Designing a minibinder against a Pectinatus universal stress protein

The target was a nucleotide-binding universal stress protein of the UspA family from Pectinatus.

Target sequence: MDFKNLLVPIDGSDYSLHALQEAISLAEKFDAKVHLIHVKYPNVPAVDSYLLDDVVESMNKYTDAILNNAANKVPEKFKGKKVLEVGTPSDRILDFAENNSIDLIIIAAKGLGLGIGGRIFGSVSQSVIQNAQCAVLVCQKDYNKEK

Starting binder sequence: SRELLKKKLKAHHKVLKFYYKKVVVDGGDLTPQESFDVTATMVSALKLLEALGIPSSVDLKEVEALKQRQLDGKEVDEDEVVKKMKGVIEAVDN

Computed backbone of the complex, before any changes:
């Protein structure tokens, strides 16, 4: 088994950044590319968008910051694609993996943004685990963000 | 116009109630993007309340500080975000 294309779903949480560090470590061992995906939900609830246009710019600025911060952590030698998608996170992650020859998805166990206690897996990670056509590595521990 | 401000406020209110229900009624968590979207929506809603002359127990400067911490990549107290969200929703309900 030769892992050359690794995919890391990113949401800005410490959980997803820990998964990214694991992916970078694996990229070093396999001489692989690390691809990043952030999936943005569509607007909810359904309101006329012009009524929220004073907020949308702030939302987009934060969205760009999430991806750029994660991409800056990947050494240039291992940089793959950096992708922003809109839709259901699990669907977009799975679609990207199938269409881009992803060999391994590295994903946080607690789901992106999962709080104290509760579920063993978040809904995004659970759906990816159940439906992926490639290997999935599930990361259980937080990365220390002080580094 | 005052009517447009009220329409905007109602839209912001719907967004906040959706996320409040997700956390408080459904027991879910906000992702970092969702938490930021809530905070940004609260800032805008509080400015609309000021423009309409509607009092709120929630301090605009405190919510702006939360928003800036999130933009800076710093952790925020999510319970504080939810508490302030409740306060803004209540101000609009009055």
């Amino acid at each position: 088994m030769d892992f050359k294309n690794l995919l890391v779903p990113i949401d800005g949480s410490d959980y997803s950044l820990h998964a990214l560090q694991e992916a970078i470590s694996l990229a070093e061992k396999f001489d692989a590319k690390v691809h990043l995906i952030h999936v943005k939900y569509p607007n909810v609830p359904a309101v006329d968008s012009y009524l929220l246009d004073d907020v949308v710019e702030s939302m987009n600025k934060y969205t760009d910051a999430i991806l750029n911060n994660a991409a800056n952590k990947v050494p240039e030698k291992f940089k793959g694609k950096k992708v922003l998608e809109v839709g259901t996170p699990s669907d977009r992650i799975l679609d990207f993996a199938e269409n881009n020859s992803i060999d391994l998805i590295i994903i946080a166990a607690k789901g992106l943004g999962l709080g104290i206690g509760g579920r063993i897996f978040g809904s995004v990670s659970q759906s990816v685990i159940q439906n992926a056509q490639c290997a999935v590595l599930v990361c259980q521990k937080d990365y220390n963000k002080e580094k | 116009s005052r009517e447009l401000l009220k329409k905007k406020l109602k839209a912001h209110h719907k967004v906040l109630k959706f996320y409040y229900k997700k956390v408080v009624v459904d027991g879910g968590d906000l992702t970092p993007q969702e938490s930021f979207d809530v905070t940004a929506t609260m800032v805008s809603a509080l400015k609309l309340l000021e423009a309409l002359g509607i009092p709120s127990s929630v301090d605009l400067k405190e919510v702006e500080a939360l928003k800036q911490r999130q933009l800076d990549g710093k952790e925020v107290d999510e319970d504080e975000v939810v508490k302030k969200m409740k306060g803004v929703i209540e101000a609009v309900d009055n």

All structures and binding outcomes described here were predicted by computation, and none was measured in an assay.

The first design combined A11→L and H12→N in the binder's first helix with F36→L in its second, and the modelled interface deteriorated sharply. Originally, binder A11 had rested against target V47 and L51, H12 against target L52, and F36 against target S58, M59 and Y62. The altered binder could not be placed reliably on the target, so its contacts were unknown. Crowding at position 11 or the loss of either ring could have contributed, but no single change could be blamed.

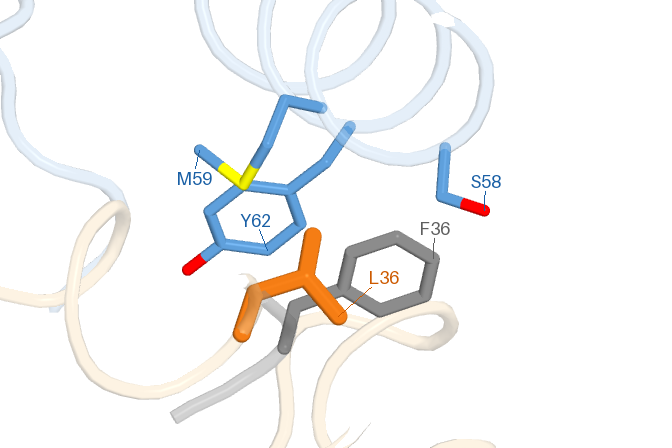
The binder's F36→L change beside target S58, M59 and Y62, with the old side chain in gray, the new one in orange and target residues in blue. The close-ups each come from a single predicted structure, whose polar contacts are dashed; the text goes by what most predictions agree on, which may be fewer bonds.

The change D37→K, in the second helix of the starting binder, was predicted to be beneficial. Both side chains lay against target M59, and the longer hydrocarbon stem of lysine may have suited methionine better than a short carboxylate did. Nearby, binder T31 met target Y41, while binder Q33 touched target K40 and moved its hydrogen bond from target T63 to the backbone of target V39. Binder P32 lost its contact with target S13, and binder S44 its hydrogen bond to target D54. This became the best design so far.

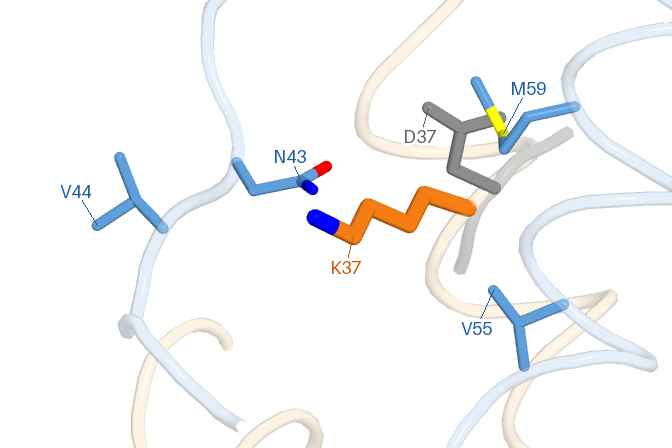
The binder's D37→K change with target N43, V44, V55 and M59.

Adding L49→M, also in the second helix, was predicted to be neutral. Neither leucine nor methionine made lasting contact with the target, and an exchange of similarly sized nonpolar residues away from the interface presumably disturbed little. The change was not kept at this step.

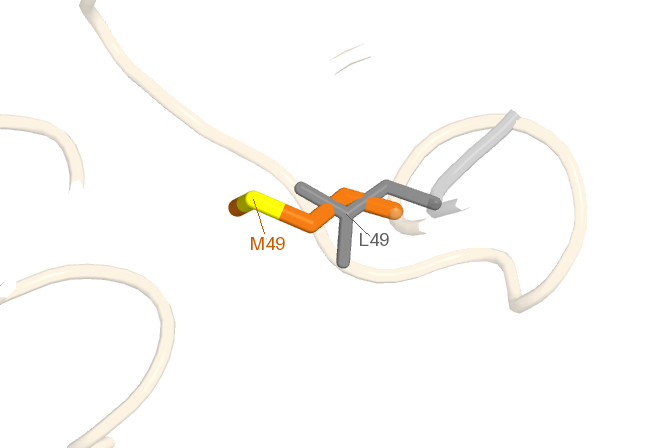
The binder's L49→M change, with no target residue near enough to be shown.

The next design joined L49→M to G28→K in a binder loop and K83→E in the fourth helix. By the model, it was more likely to bind than the best design so far. None of these positions engaged the target steadily, before or after, although binder P32 gained a contact with target G12. Since L49→M alone had been neutral, the charge changes may have acted indirectly, but the contacts offered little explanation. All three changes were carried forward with K37.

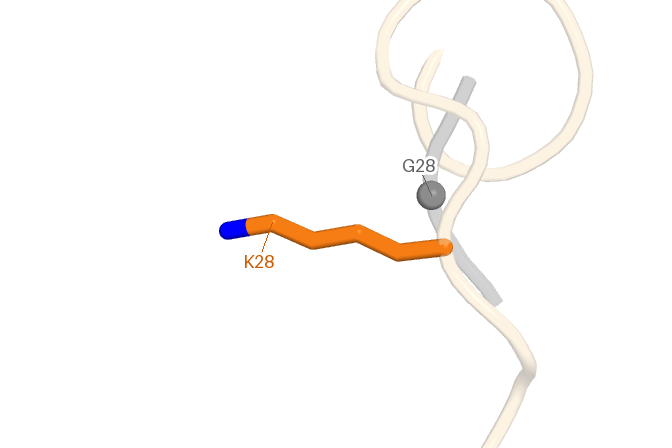
The binder's G28→K change, with no target residue within drawing range.

Together, A40→V in the second helix and K67→A in the third were predicted to destabilize the complex greatly. Binder A40 had only grazed target V55 and S58, whereas the bulkier valine pressed against that serine. Alanine at position 67 gave up the lysine's hydrogen bond to the same serine, and binder P32 parted from target G12. Surrounding a hydroxyl with hydrocarbon while removing its polar partner was a plausible cost, though the two effects were not separated. Neither change was kept.

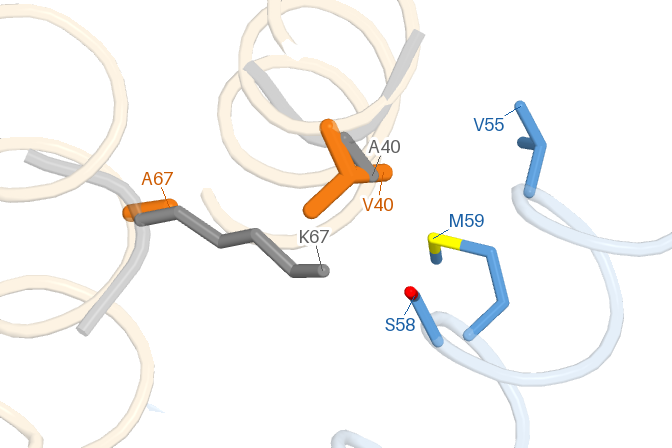
The binder's A40→V and K67→A changes near target V55, S58 and M59.

With H12→I, Q33→D and K67→R, one in each of the first three helices, the binder was far less likely to bind, by the model. Binder Q33 had hydrogen-bonded to the backbone of target V39 and Y41 and had lain against target Y41 and Y62. Aspartate, shorter and lacking an amide donor, bonded to target H38 instead. Isoleucine at position 12 only brushed target L52, while arginine preserved the bond to target S58. Gains elsewhere, including a salt bridge from binder K8 to target D53, did not compensate. The loss of glutamine was a reasonable but unproven cause, and the set was discarded.

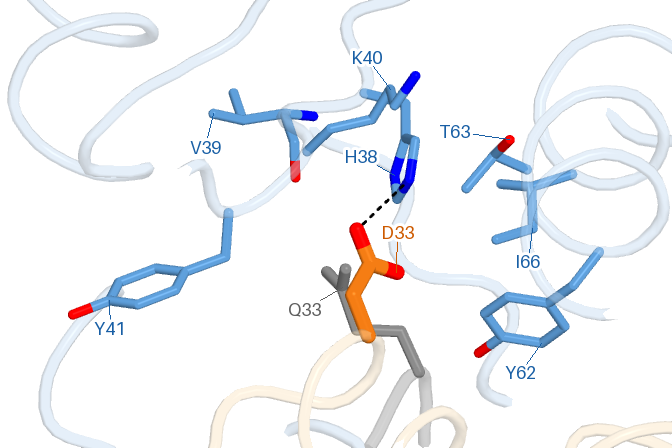
The binder's Q33→D change among target H38, V39, K40, Y41, Y62, T63 and I66.

Another design carried H12→F and F18→Y in the first helix and P32→L at the start of the second. The combination was predicted to be deleterious. Binder F12 reached target V55 as well as L52, position 18 moved from target V44 to P45, and L32 kept the proline's contacts with target G12 and S13. These contacts did not explain the decline, although proline often suits the start of a helix and its rigidity may have been missed. The best design so far was unchanged.

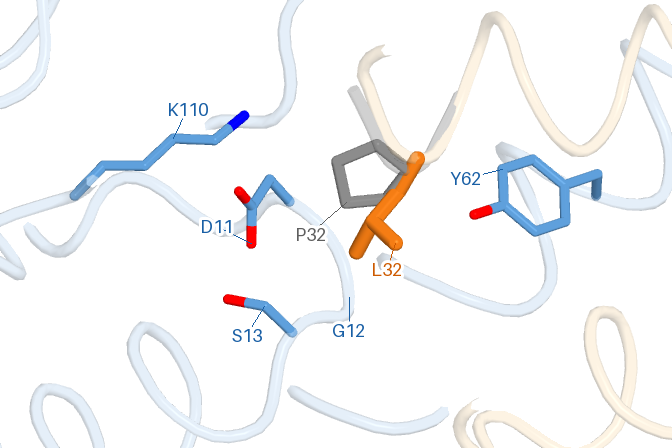
The binder's P32→L change with target D11, G12, S13, Y62 and K110.

When P32→K and S44→H were introduced in the second helix, the modelled interface deteriorated markedly. Lysine kept the contact with target S13 but not G12, and binder E34 lost touch with target Y41. Binder S44 had scarcely reached target D54 and V55, whereas histidine lay against both and hydrogen-bonded to target S58. Binder H12 also gained a bond to target D54. A poorer fit at the target loop, or strain from the larger histidine, may have outweighed these additions. Both changes were dropped.

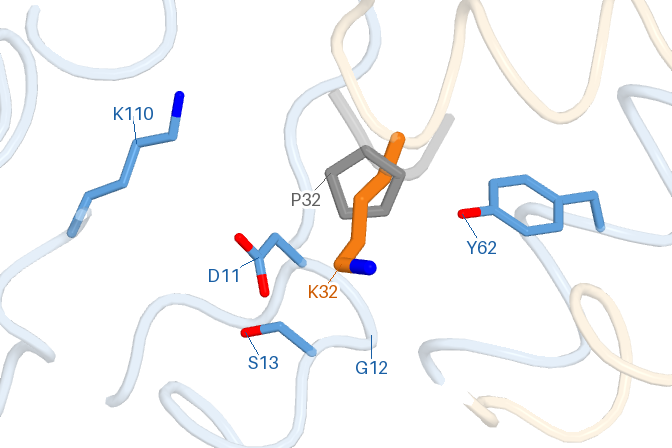
The binder's P32→K change beside target D11, G12, S13, Y62 and K110.

The single change R69→M in the third helix was predicted to destabilize the complex. Neither residue had a persistent target partner, yet binder T31 lost its contact with target Y41. The effect was presumably indirect, by a route the contacts did not reveal, and arginine was retained.

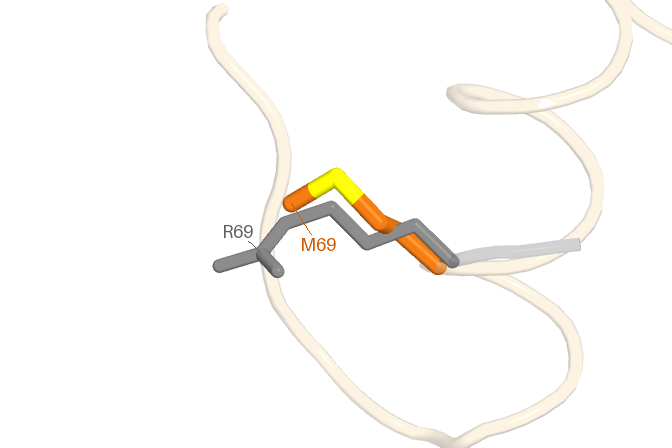
The binder's R69→M change, with no target residue close enough to appear.

On its own, F36→M in the second helix was predicted to be strongly deleterious. Methionine touched target S58, M59 and Y62, just as phenylalanine had, so the identity of the partners could not explain the loss. A flat, rigid ring probably covered this part of the target helix better than a flexible chain could. Phenylalanine stayed.

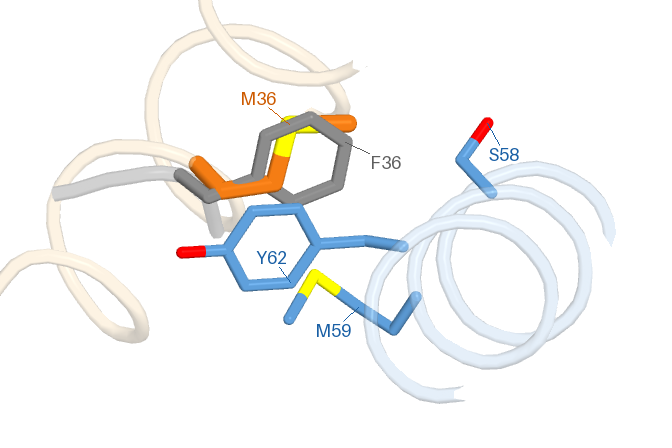
The binder's F36→M change against target S58, M59 and Y62.

The loop change E75→I made the binder less likely to bind, by the model. Glutamate had sat close to the like charge of target D14, and isoleucine removed that repulsion while making contact with the aspartate. However, hydrocarbon beside a carboxylate can displace water without offering a hydrogen bond, which may have cost more than the change saved. It was not carried forward.

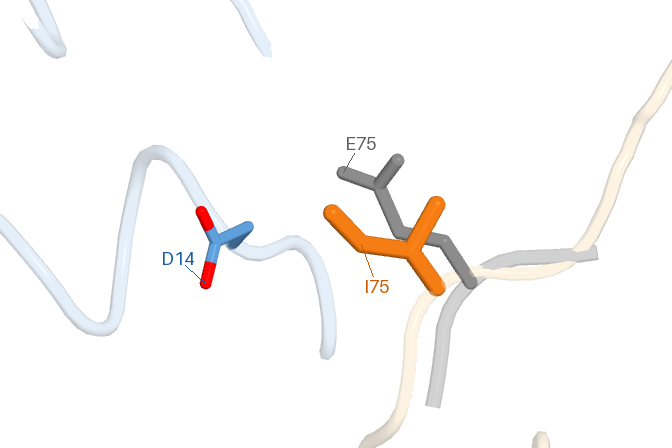
The binder's E75→I change next to target D14.

With A11→E in the first helix, the modelled interface deteriorated. Alanine had fitted against target L51, but glutamate lay against target Y50 and the binder shifted on the target. Binder K8 moved from target L51 to L52, binder V15 moved the opposite way, and binder T31 left target Y41. The nonpolar patch apparently could not take a larger, charged residue without rearrangement, and alanine was kept.

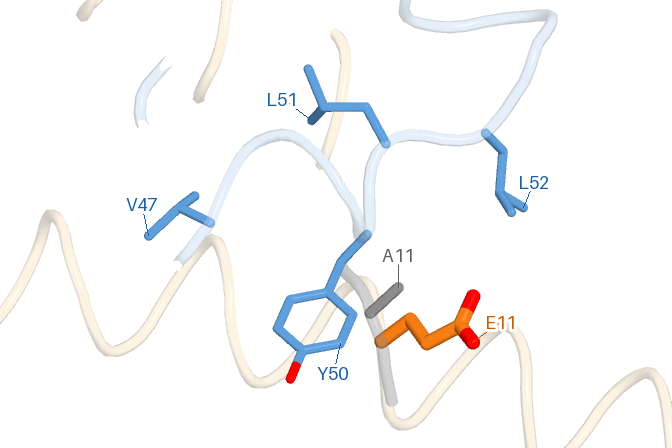
The binder's A11→E change with target V47, Y50, L51 and L52.

At the neighboring binder position, H12→W was predicted to be deleterious. Histidine had rested on target L52, whereas tryptophan found no stable partner, and binder V15 also lost that leucine. Binder S44 regained its hydrogen bond to target D54, which was not enough. The indole may have been too large to settle into the site, and histidine remained.

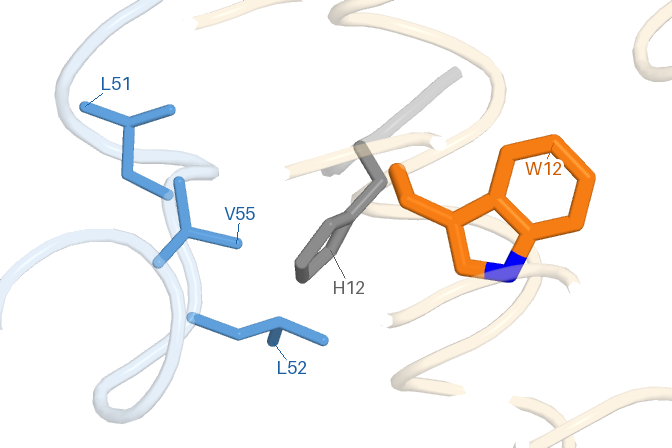
The binder's H12→W change near target L51, L52 and V55.

The change F36→I in the second helix was predicted to destabilize the complex severely. Isoleucine still met target M59 and Y62 but no longer S58, and binder P32 lost target G12. New contacts from binder D29 to target L114, G115 and the backbone of I116 did not offset the decline. As with methionine, hydrophobicity without the aromatic ring seemed insufficient, and the change was rejected.

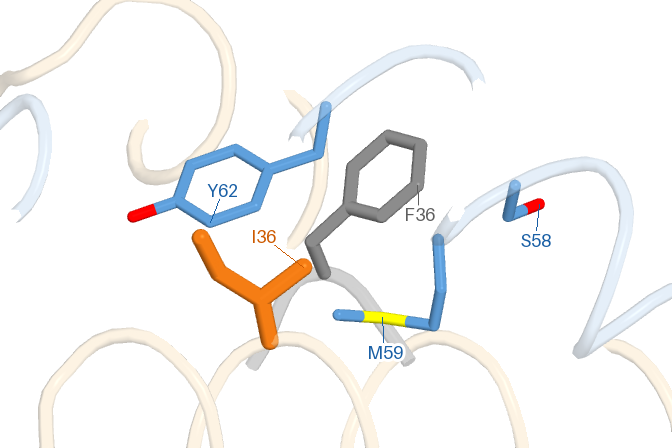
The binder's F36→I change beside target S58, M59 and Y62.

Pairing T39→I in the second helix with the loop change E75→Q improved the modelled interface over the best design so far. Position 39 had no sustained target contact in either form. Binder Q75 lay against target D14 without the former like charge and hydrogen-bonded to the backbone of target G12. Unlike isoleucine at position 75, glutamine relieved the repulsion while staying polar, which could explain the gain, although a contribution from T39→I could not be excluded. Both changes were kept.

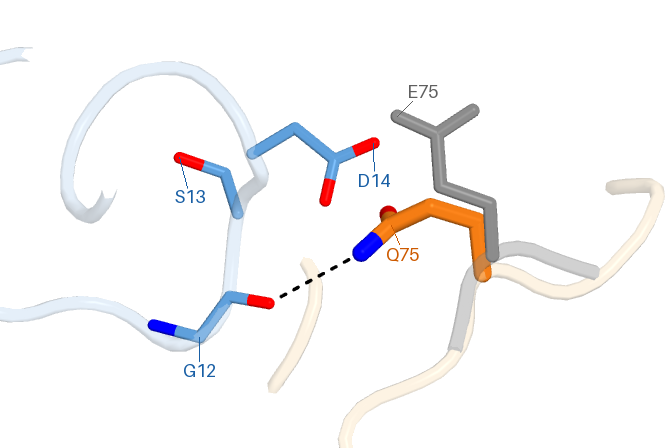
The binder's E75→Q change with target G12, S13 and D14.

This last design was the best overall and, by the model, was far more likely to bind than the starting binder. It carried G28→K, D37→K, T39→I, L49→M, E75→Q and K83→E.

Final binder sequence: SRELLKKKLKAHHKVLKFYYKKVVVDGKDLTPQESFKVIATMVSALKLMEALGIPSSVDLKEVEALKQRQLDGKQVDEDEVVEKMKGVIEAVDN

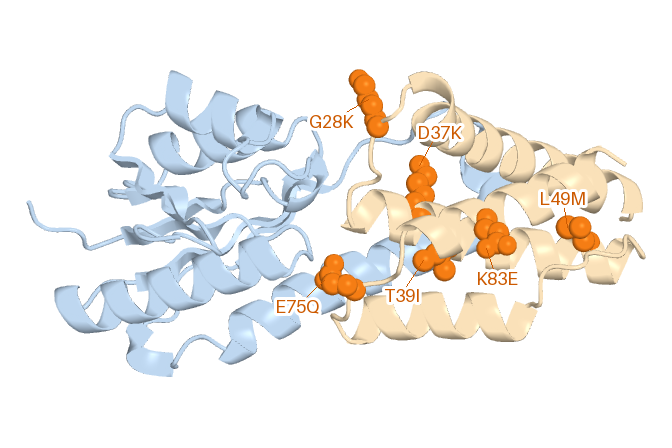
The whole final complex, with the target in pale blue, the binder in pale orange and side chains that differ from the start as orange spheres.

The predictions favored a binder that set the aromatic ring of F36 against target S58, M59 and Y62. They preferred lysine to aspartate at binder position 37, which in the final model lay on target M59 and bonded to the backbone of target V44. Other hydrogen-bond donors surrounded this center: binder Q33 for the backbone of target V39 and Y41, binder K67 for target S58, and the neutral binder Q75 for the backbone of target G12. Binder P32 fitted against target G12 and S13. Along the first helix, a small A11, a moderately sized H12 and the nonpolar V15 and F18 covered target V44, P45, L51 and L52.

The predictions disfavored methionine or isoleucine at binder position 36, glutamate at 11, tryptophan at 12, isoleucine at 75 and methionine at 69. Replacements of binder P32, Q33 and K67, and larger residues at 40 and 44, also fared poorly, though only in combination with other changes. Overall, matched shape and polarity appeared to matter more to predicted binding than added contacts did.